# Mutating a minibinder against an HPt domain

The target was an HPt (histidine-containing phosphotransfer) domain-containing protein from Chitinophagaceae.

Target sequence: MAGTNNYDLSLLEQLDDKSALLDVLDLFLKDTPEQVRQLALSTRAGEWESVSELAHKLKGSLSMLQAKSLVNQLASIEKTAKSAEDKTPIAGWVVEVEATFEVFRAELTKEVNMIRKEIG

Starting binder sequence: SERIIRALKRLIEIAREYFKENDVDDDDDADVEFMAKIFEILLKHALRSGDEGSIDKVEKLARKMLDKLIEFRR

Structure prediction before any mutation:
């Protein structure tokens, strides 16, 4: 099976409980879209402390799904929002995160639906 | 239930100790908050199954999740 480069479920699949796996994945799909939306809103508002906090939170949660591309992008956003004098790169990076996240969301939703059909 | 609360507190303490031992400069509250939501889901399923050692299995998985979290911070 061709793997996706937006996430990897191998860690969570060790649960040997598909129902538990689905509940965990549903948590990701429920919580992360609003966090990404708030990240974009805070960036447009120039609320850099909020940007750093949201990027940090998303980075931590998406690390559990081994979403390397998103985690790397979020790490750059977090560091710049926290430490850099020049914040102007953040807006473009957030646009990139939004695009990558939508692909991740679509792929993960498809995976969740496939697992749900397997259970029955 | 009381068993879930006790097990959850233990897992949260393990996570906080893990961050300190690995010298991760991090917002511990944010990382622990999300991990606690995952831990609660896992514990509820383990207790529902009635399987002996199910809580131990959750703890082992939690340690692997923490290892991965630290790996991605480097």
């Amino acid at each position: 099976m061709a793997g996706t480069n937006n996430y990897d479920l191998s860690l969570l699949e060790q649960l040997d409980d598909k129902s538990a796996l689905l509940d965990v994945l549903d948590l990701f799909l429920k919580d992360t879209p609003e966090q990404v939306r708030q990240l974009a809103l805070s960036t447009r508002a120039g609320e850099w402390e909020s940007v750093s906090e949201l990027a940090h939170k998303l980075k931590g949660s998406l690390s559990m799904l081994q979403a390397k591309s998103l985690v790397n992008q979020l790490a750059s956003i977090e560091k710049t929002a926290k430490s850099a004098e020049d914040k102007t790169p953040i807006a473009g990076w957030v646009v990139e995160v939004e695009a990558t996240f939508e692909v991740f969301r679509a792929e993960l939703t498809k995976e969740v639906n496939m697992i749900r059909k397997e259970i029955g | 239930s009381e068993r879930i609360i006790r097990a959850l507190k233990r897992l949260i303490e393990i996570a906080r100790e893990y961050f300190k031992e690995n010298d991760v400069d991090d917002d511990d509250d944010a990382d622990v908050e999300f991990m606690a939501k995952i831990f609660e889901i896992l514990l509820k399923h383990a207790l529902r199954s009635g399987d002996e050692g199910s809580i131990d299995k959750v703890e082992k998985l939690a340690r692997k999740m923490l290892d991965k979290l630290i790996e991605f911070r480097r």

Every structure and binding outcome described here was predicted by computation, and none was measured.

## 1. D26T, D31Q and M65D

In the starting binder, loop residue D26 hydrogen-bonded to target H56, while D31 in helix 2 grazed target H56 and G60. M65, in helix 3, lay against target L11, L12 and M64.

Mutating all three was predicted to diminish binding sharply, and the starting design remained the parent sequence. The variant could not be placed reliably on the target. Putting a charged aspartate into a hydrophobic patch was a plausible cause, although the other mutations may have contributed.

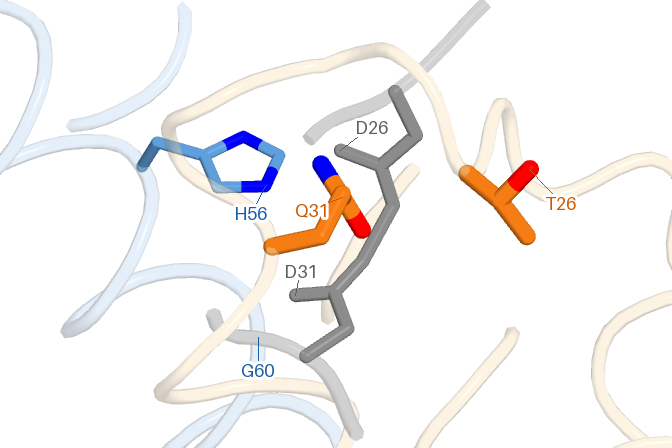
D26T and D31Q near target H56 and G60, with the variant laid onto the parent's pose (old side chains gray, new ones orange, target residues blue). In every panel, a dashed line is a polar contact in that particular model; the text goes by what most predictions agree on, which may be fewer bonds.

## 2. A36G

Binder A36, in helix 2, had no consistent contact with the target. With glycine there, the modelled interaction was essentially unchanged, and the mutation was not kept. G36 also stayed out of contact, which probably explained why the methyl group was dispensable.

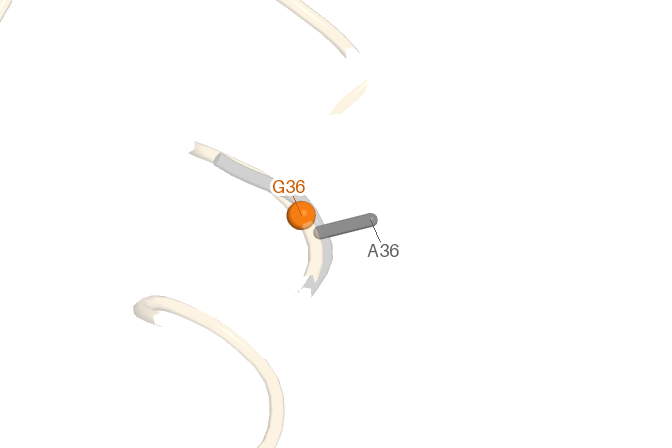
A36G, with no target residue near enough to be drawn.

## 3. K37F, H45N and K68N

In binder helix 2, K37 rested on target L27 and formed a salt bridge with target D31, while H45 touched target S19 and A20 and hydrogen-bonded to D23. Binder K68, in helix 3, met target L11.

This variant was predicted to destabilize the complex severely and was discarded. F37 and N68 retained the leucine contacts, but the salt bridge vanished, and the shorter N45 only brushed target A20 and D23. The lost polar links to the target's aspartates offered a likely explanation.

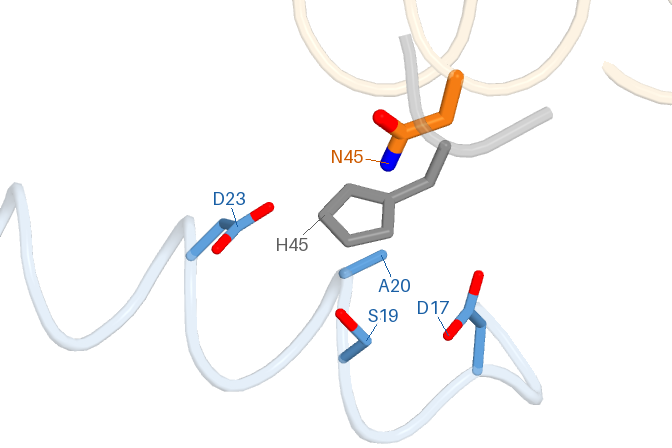
H45N beside target D17, S19, A20 and D23.

## 4. D27Q

Binder D27 sat in a loop without a regular partner on the target. Glutamine left predicted binding about the same, so the parent sequence stood. Q27 did reach target H56, but binder M65 lost contact with target L11 amid other small shifts. An extra contact from a presumably flexible loop seemed to be worth little.

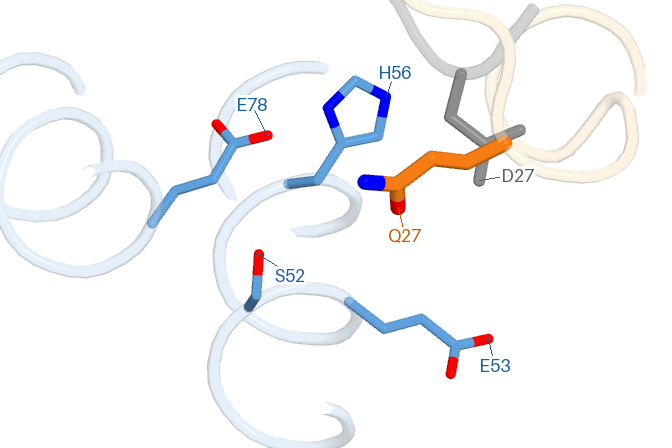
D27Q with target S52, E53, H56 and E78.

## 5. D31G and R73Y

Binder D31 skimmed target H56 and G60, and R73, in helix 3, held its positive charge close to that of target K59. Replacing both made no appreciable difference to the modelled interaction, and neither mutation was retained.

Y73 leaned against target H56 and K59, whereas G31 made no lasting contact. Any relief of charge repulsion may have been offset by placing a flexible glycine in a helix.

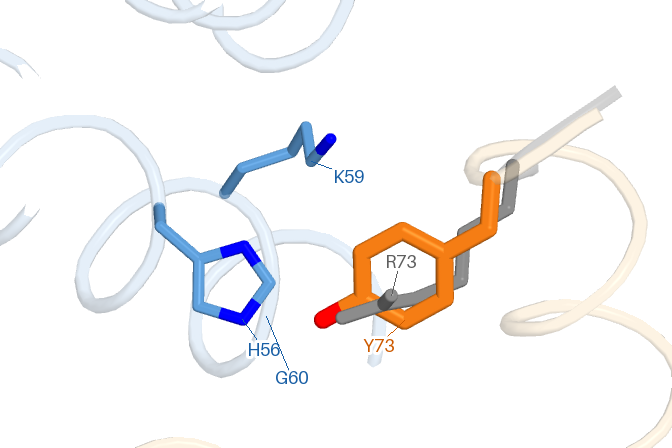
R73Y near target H56, K59 and G60.

## 6. I38V, L42F and R73V

In binder helix 2, I38 contacted target V24 and F28, and L42 contacted target L15. Binder R73 again lay near target K59. The combination was predicted neither to stabilize nor to destabilize the complex, and the parent sequence was kept.

V38 touched target V24 and M64, F42 stayed on L15, and V73 hardly reached S63. The hydrophobic surface apparently tolerated this redistribution of nonpolar bulk.

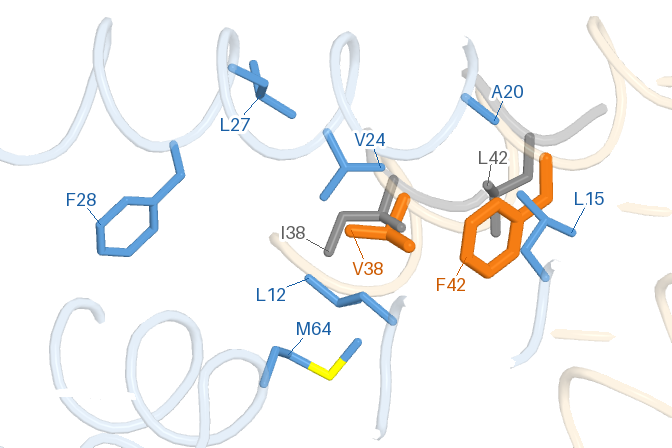
I38V and L42F among target L12, L15, A20, V24, L27, F28 and M64.

## 7. K37R, I41M and L61A

Binder K37 paired with target D31 and touched L27, while I41, a helical turn away, lay across target D23, V24 and L27. Binder L61, in helix 3, met target L15.

The modelled interaction got weaker, and the variant was dropped. R37 and M41 preserved their predecessors' contacts, but A61 scarcely reached target Q14 and L15. Lost hydrophobic packing at position 61 was thus the simplest interpretation, though it was not tested alone.

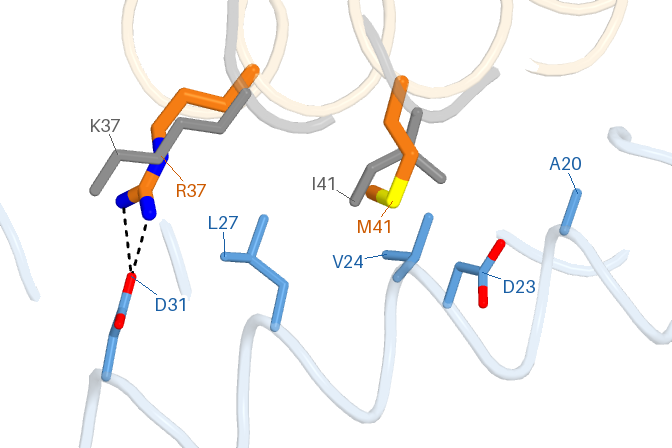
I41M and K37R facing target A20, D23, V24, L27 and D31.

## 8. D31H and F72I

Binder D31 made only glancing contact with target H56 and G60. F72, near the end of helix 3, lay against target S63, Q66, K68 and V71. Together the mutations were predicted to boost binding, and this variant became the parent sequence.

H31 settled against target H56 and G60, hydrogen-bonding to the backbone of both and to the H56 side chain. I72 kept only target Q66 and K68. Histidine's ability to combine ring packing with hydrogen bonding may have suited the exposed backbone around G60, but its effect could not be separated from that of F72I.

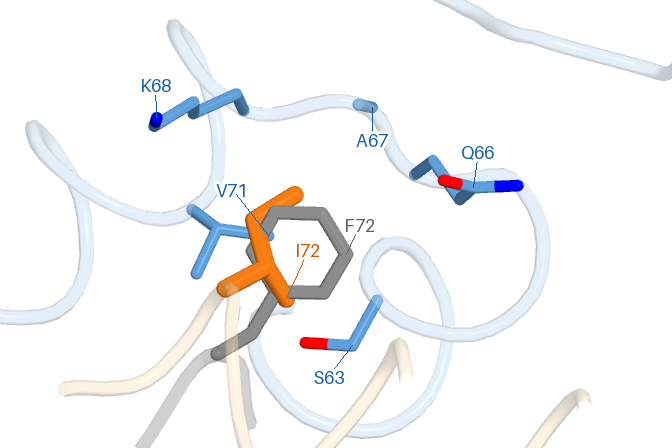
F72I beside target S63, Q66, A67, K68 and V71.

## 9. D26S, I41N and I72L

In the new parent sequence, binder D26 lay near the similarly charged target E78. Binder I41 covered target D23, V24 and L27, and I72 touched target Q66 and K68.

Predicted binding diminished greatly, and the mutations were rejected. S26 had no persistent contact, N41 only grazed target L27, and L72 shifted to target K59 and S63. Binder H31 also lost its hydrogen bond to the target H56 side chain. Polar asparagine was probably a poor cover for the nonpolar patch, although all three mutations could have mattered.

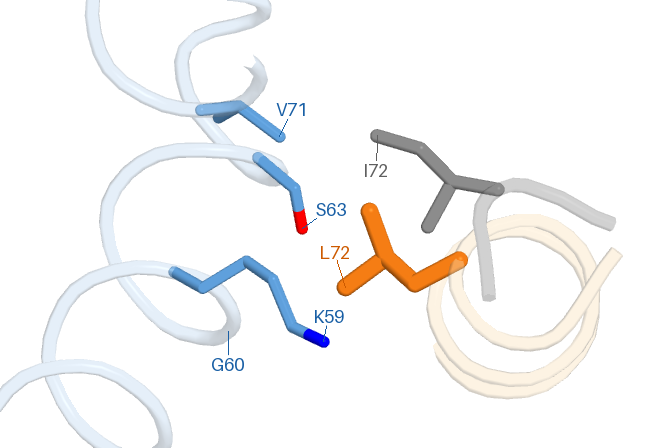
I72L near target K59, G60, S63 and V71, with the old binder laid onto the new pose.

## 10. F34M

Binder F34, in helix 2, pressed against target L27, F28 and S61. Methionine was predicted to stabilize the complex, and F34M joined the parent sequence.

M34 kept target F28 and S61, gave up L27, and added G60 and M64. Its flexible chain probably fitted this surface better than a rigid ring. Nearby, binder D29 took over from H31 in hydrogen-bonding to the target H56 side chain.

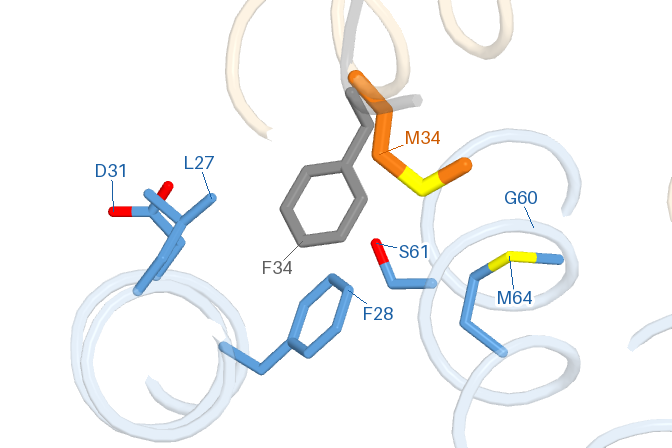
F34M among target L27, F28, D31, G60, S61 and M64.

## 11. D29Y and I72W

Binder D29, in helix 2, hydrogen-bonded to target H56. Binder I72 now touched target K59, S63 and V71, with a hydrogen bond from its backbone to K59. With aromatic residues at both positions, the modelled interaction got much weaker, and the parent sequence stood.

Y29 lost hold of the target. W72 spread over target S63, Q66, A67, K68 and V71 but lacked the backbone bond, and binder M34 left target G60 and M64. The bulky rings may have disturbed the binder's seating.

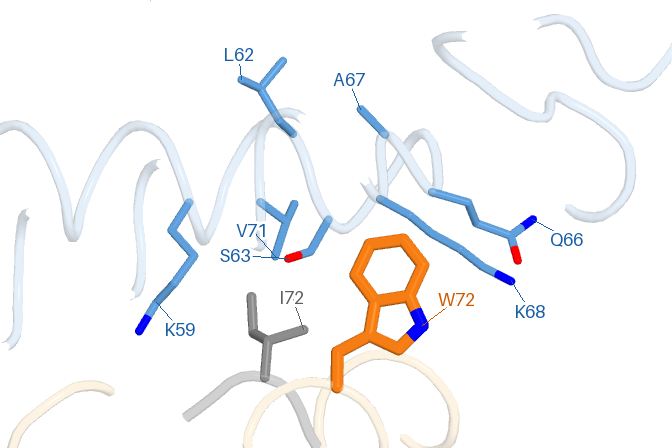
I72W with target K59, L62, S63, Q66, A67, K68 and V71.

## 12. M34H

Binder M34 nestled among target F28, G60, S61 and M64. Histidine at this position was predicted to diminish binding drastically and was not adopted.

H34 still touched target F28 and S61 and even hydrogen-bonded to S61, but it lost G60 and M64. Since both phenylalanine and methionine fared better, the site appeared to favor nonpolar side chains. The new bond probably did not repay the cost of removing water from a polar ring.

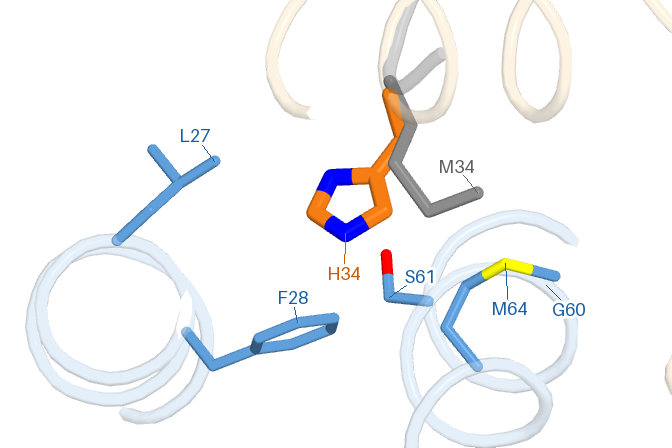
M34H facing target L27, F28, G60, S61 and M64.

## 13. A36G and L61V

Binder A36 remained out of contact, while L61 now rested on target L11. The paired mutations were predicted to destabilize the complex and were set aside.

G36 had no regular partner and V61 touched target L11 and L15, so the local contacts did not explain the decline. Farther away, binder D29 and H31 lost hydrogen bonds to target H56. The earlier neutrality of A36G cast suspicion on valine, a weaker helix former than leucine, although the parent sequence had since changed.

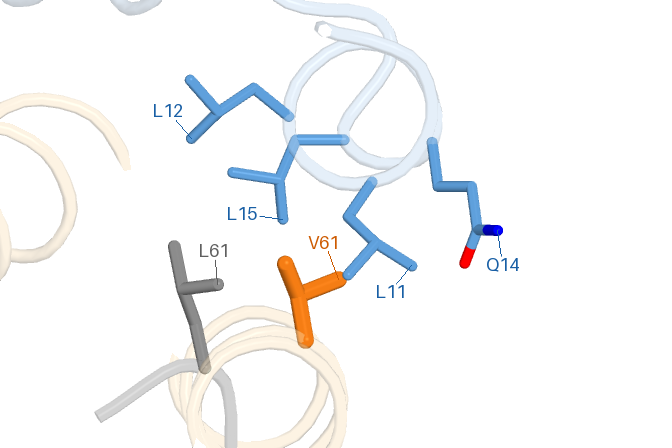
L61V beside target L11, L12, Q14 and L15.

## 14. I72L

Binder I72 contacted target K59, S63 and V71, with its backbone bonded to K59. When leucine alone was substituted, the modelled interaction got weaker, and isoleucine stayed.

L72 touched target S63, K68 and V71 but released K59, while binder D29 and H31 lost hydrogen bonds to target H56. In this sequence, moving the side-chain branch may have shifted the helix end enough to loosen those polar links.

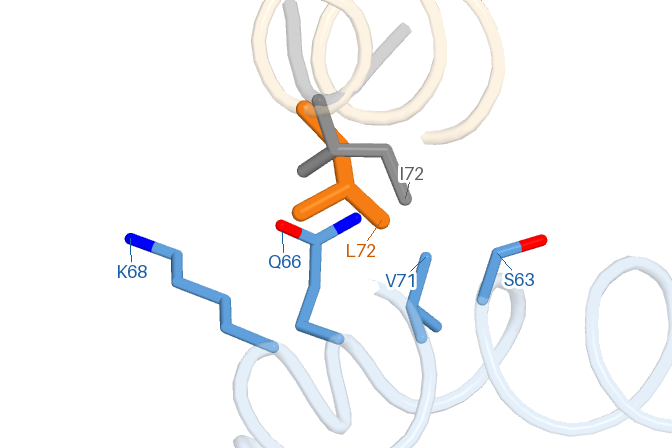
I72L near target S63, Q66, K68 and V71, with the old binder laid onto the new pose.

## 15. I38M and K68Q

Binder I38 sat against target V24 and F28, and binder K68 now lay along target S63 and M64. The variant was predicted to diminish binding and was not carried forward.

M38 exchanged target F28 for M64, Q68 moved to target L11 and Q66, and binder D29 lost target H56. Valine at position 38 had made the same exchange in variant 6 without a net penalty, so methionine's greater length or the loss of the lysine seemed a likelier cause than losing F28.

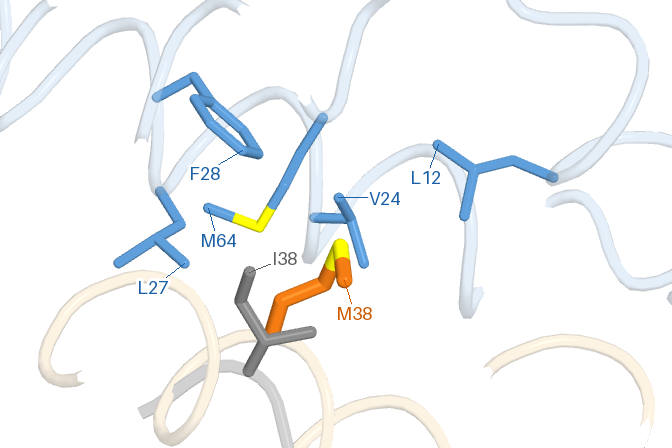
I38M among target L12, V24, L27, F28 and M64.

## 16. M35L, I72L and R73N

Binder M35, in helix 2, had no stable target contact in the parent sequence. Binder I72 engaged target K59, S63 and V71, and R73 now hydrogen-bonded to target H56. These mutations were jointly predicted to stabilize the complex, and all entered the parent sequence.

L35 brushed target M64, L72 met target S63 and K68, and N73 lay against target K59 while hydrogen-bonding to S63. Binder D28 replaced D29 as a partner of target H56. Because I72L alone had been unfavorable, its effect seemed to depend on, or be outweighed by, its companions. Neutral N73 may have supplied the K59 contact that leucine gave up.

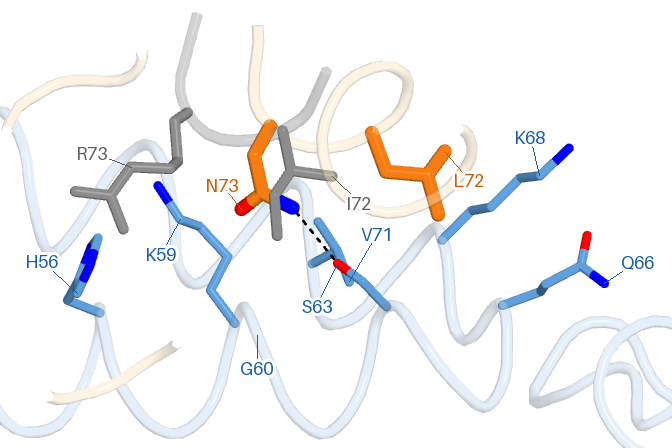
I72L and R73N with target H56, K59, G60, S63, Q66, K68 and V71.

## 17. L61V and K68A

Binder L61 touched target L11 and L15, and binder K68 touched target L11 and Q66. Shortening both made the modelled interaction weaker, so the parent sequence was retained.

V61 kept only target L15, and A68 hardly reached L11. Binder M34 and L69 also lost target G60. Reduced cover of target L11 was a plausible cause, since the long stem of lysine can provide hydrophobic packing much as leucine does.

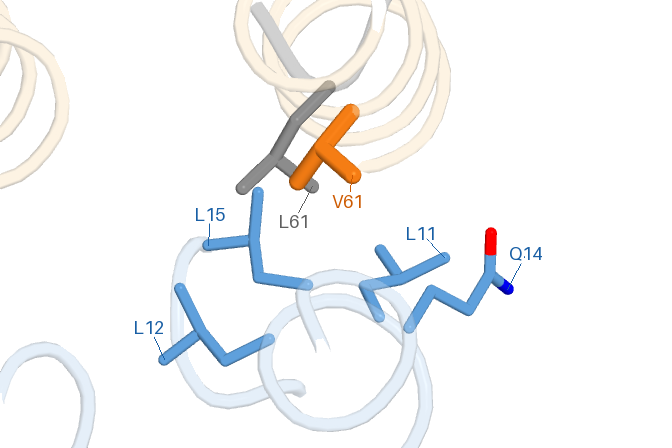
L61V facing target L11, L12, Q14 and L15.

## The resulting design

Variant 16 was the best design overall. It differed from the start by D31H, F34M, M35L, F72L and R73N, which together were predicted to boost binding greatly, and its interface was modelled with confidence.

Final binder sequence: SERIIRALKRLIEIAREYFKENDVDDDDDAHVEMLAKIFEILLKHALRSGDEGSIDKVEKLARKMLDKLIELNR

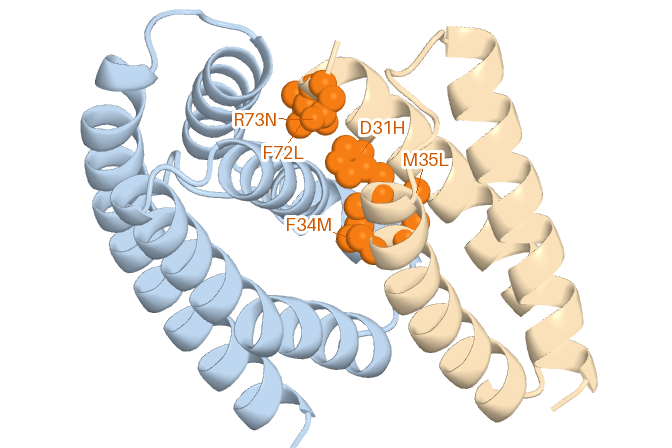
The whole final complex, with the target pale blue, the binder pale orange and side chains that differ from the start as orange spheres.

## What the target wants from a binder

The predictions favored a nonpolar core carried on two binder helices. In helix 2, flexible M34 fitted against target G60, S61 and M64, while I38 and I41 covered target V24, L27 and F28. In helix 3, L61, M65, L69 and the stem of K68 covered target L11, L15 and M64.

Around this core, the favored design placed specific polar partners: binder K37 for target D31, binder H45 for target D23, and binder K64 for target Q14. Binder D28 and H31 held the region around target H56. At the end of helix 3, leucine at 72 was favored only alongside L35 and the neutral, hydrogen-bonding N73.

The predictions argued against polar histidine at binder position 34. Less directly, because the mutations came in groups, they disfavored polar or charged residues at 41 and 65, shorter side chains at 61 and 68, large aromatic rings at 29 and 72 together, and removal of the partners of the target's aspartates.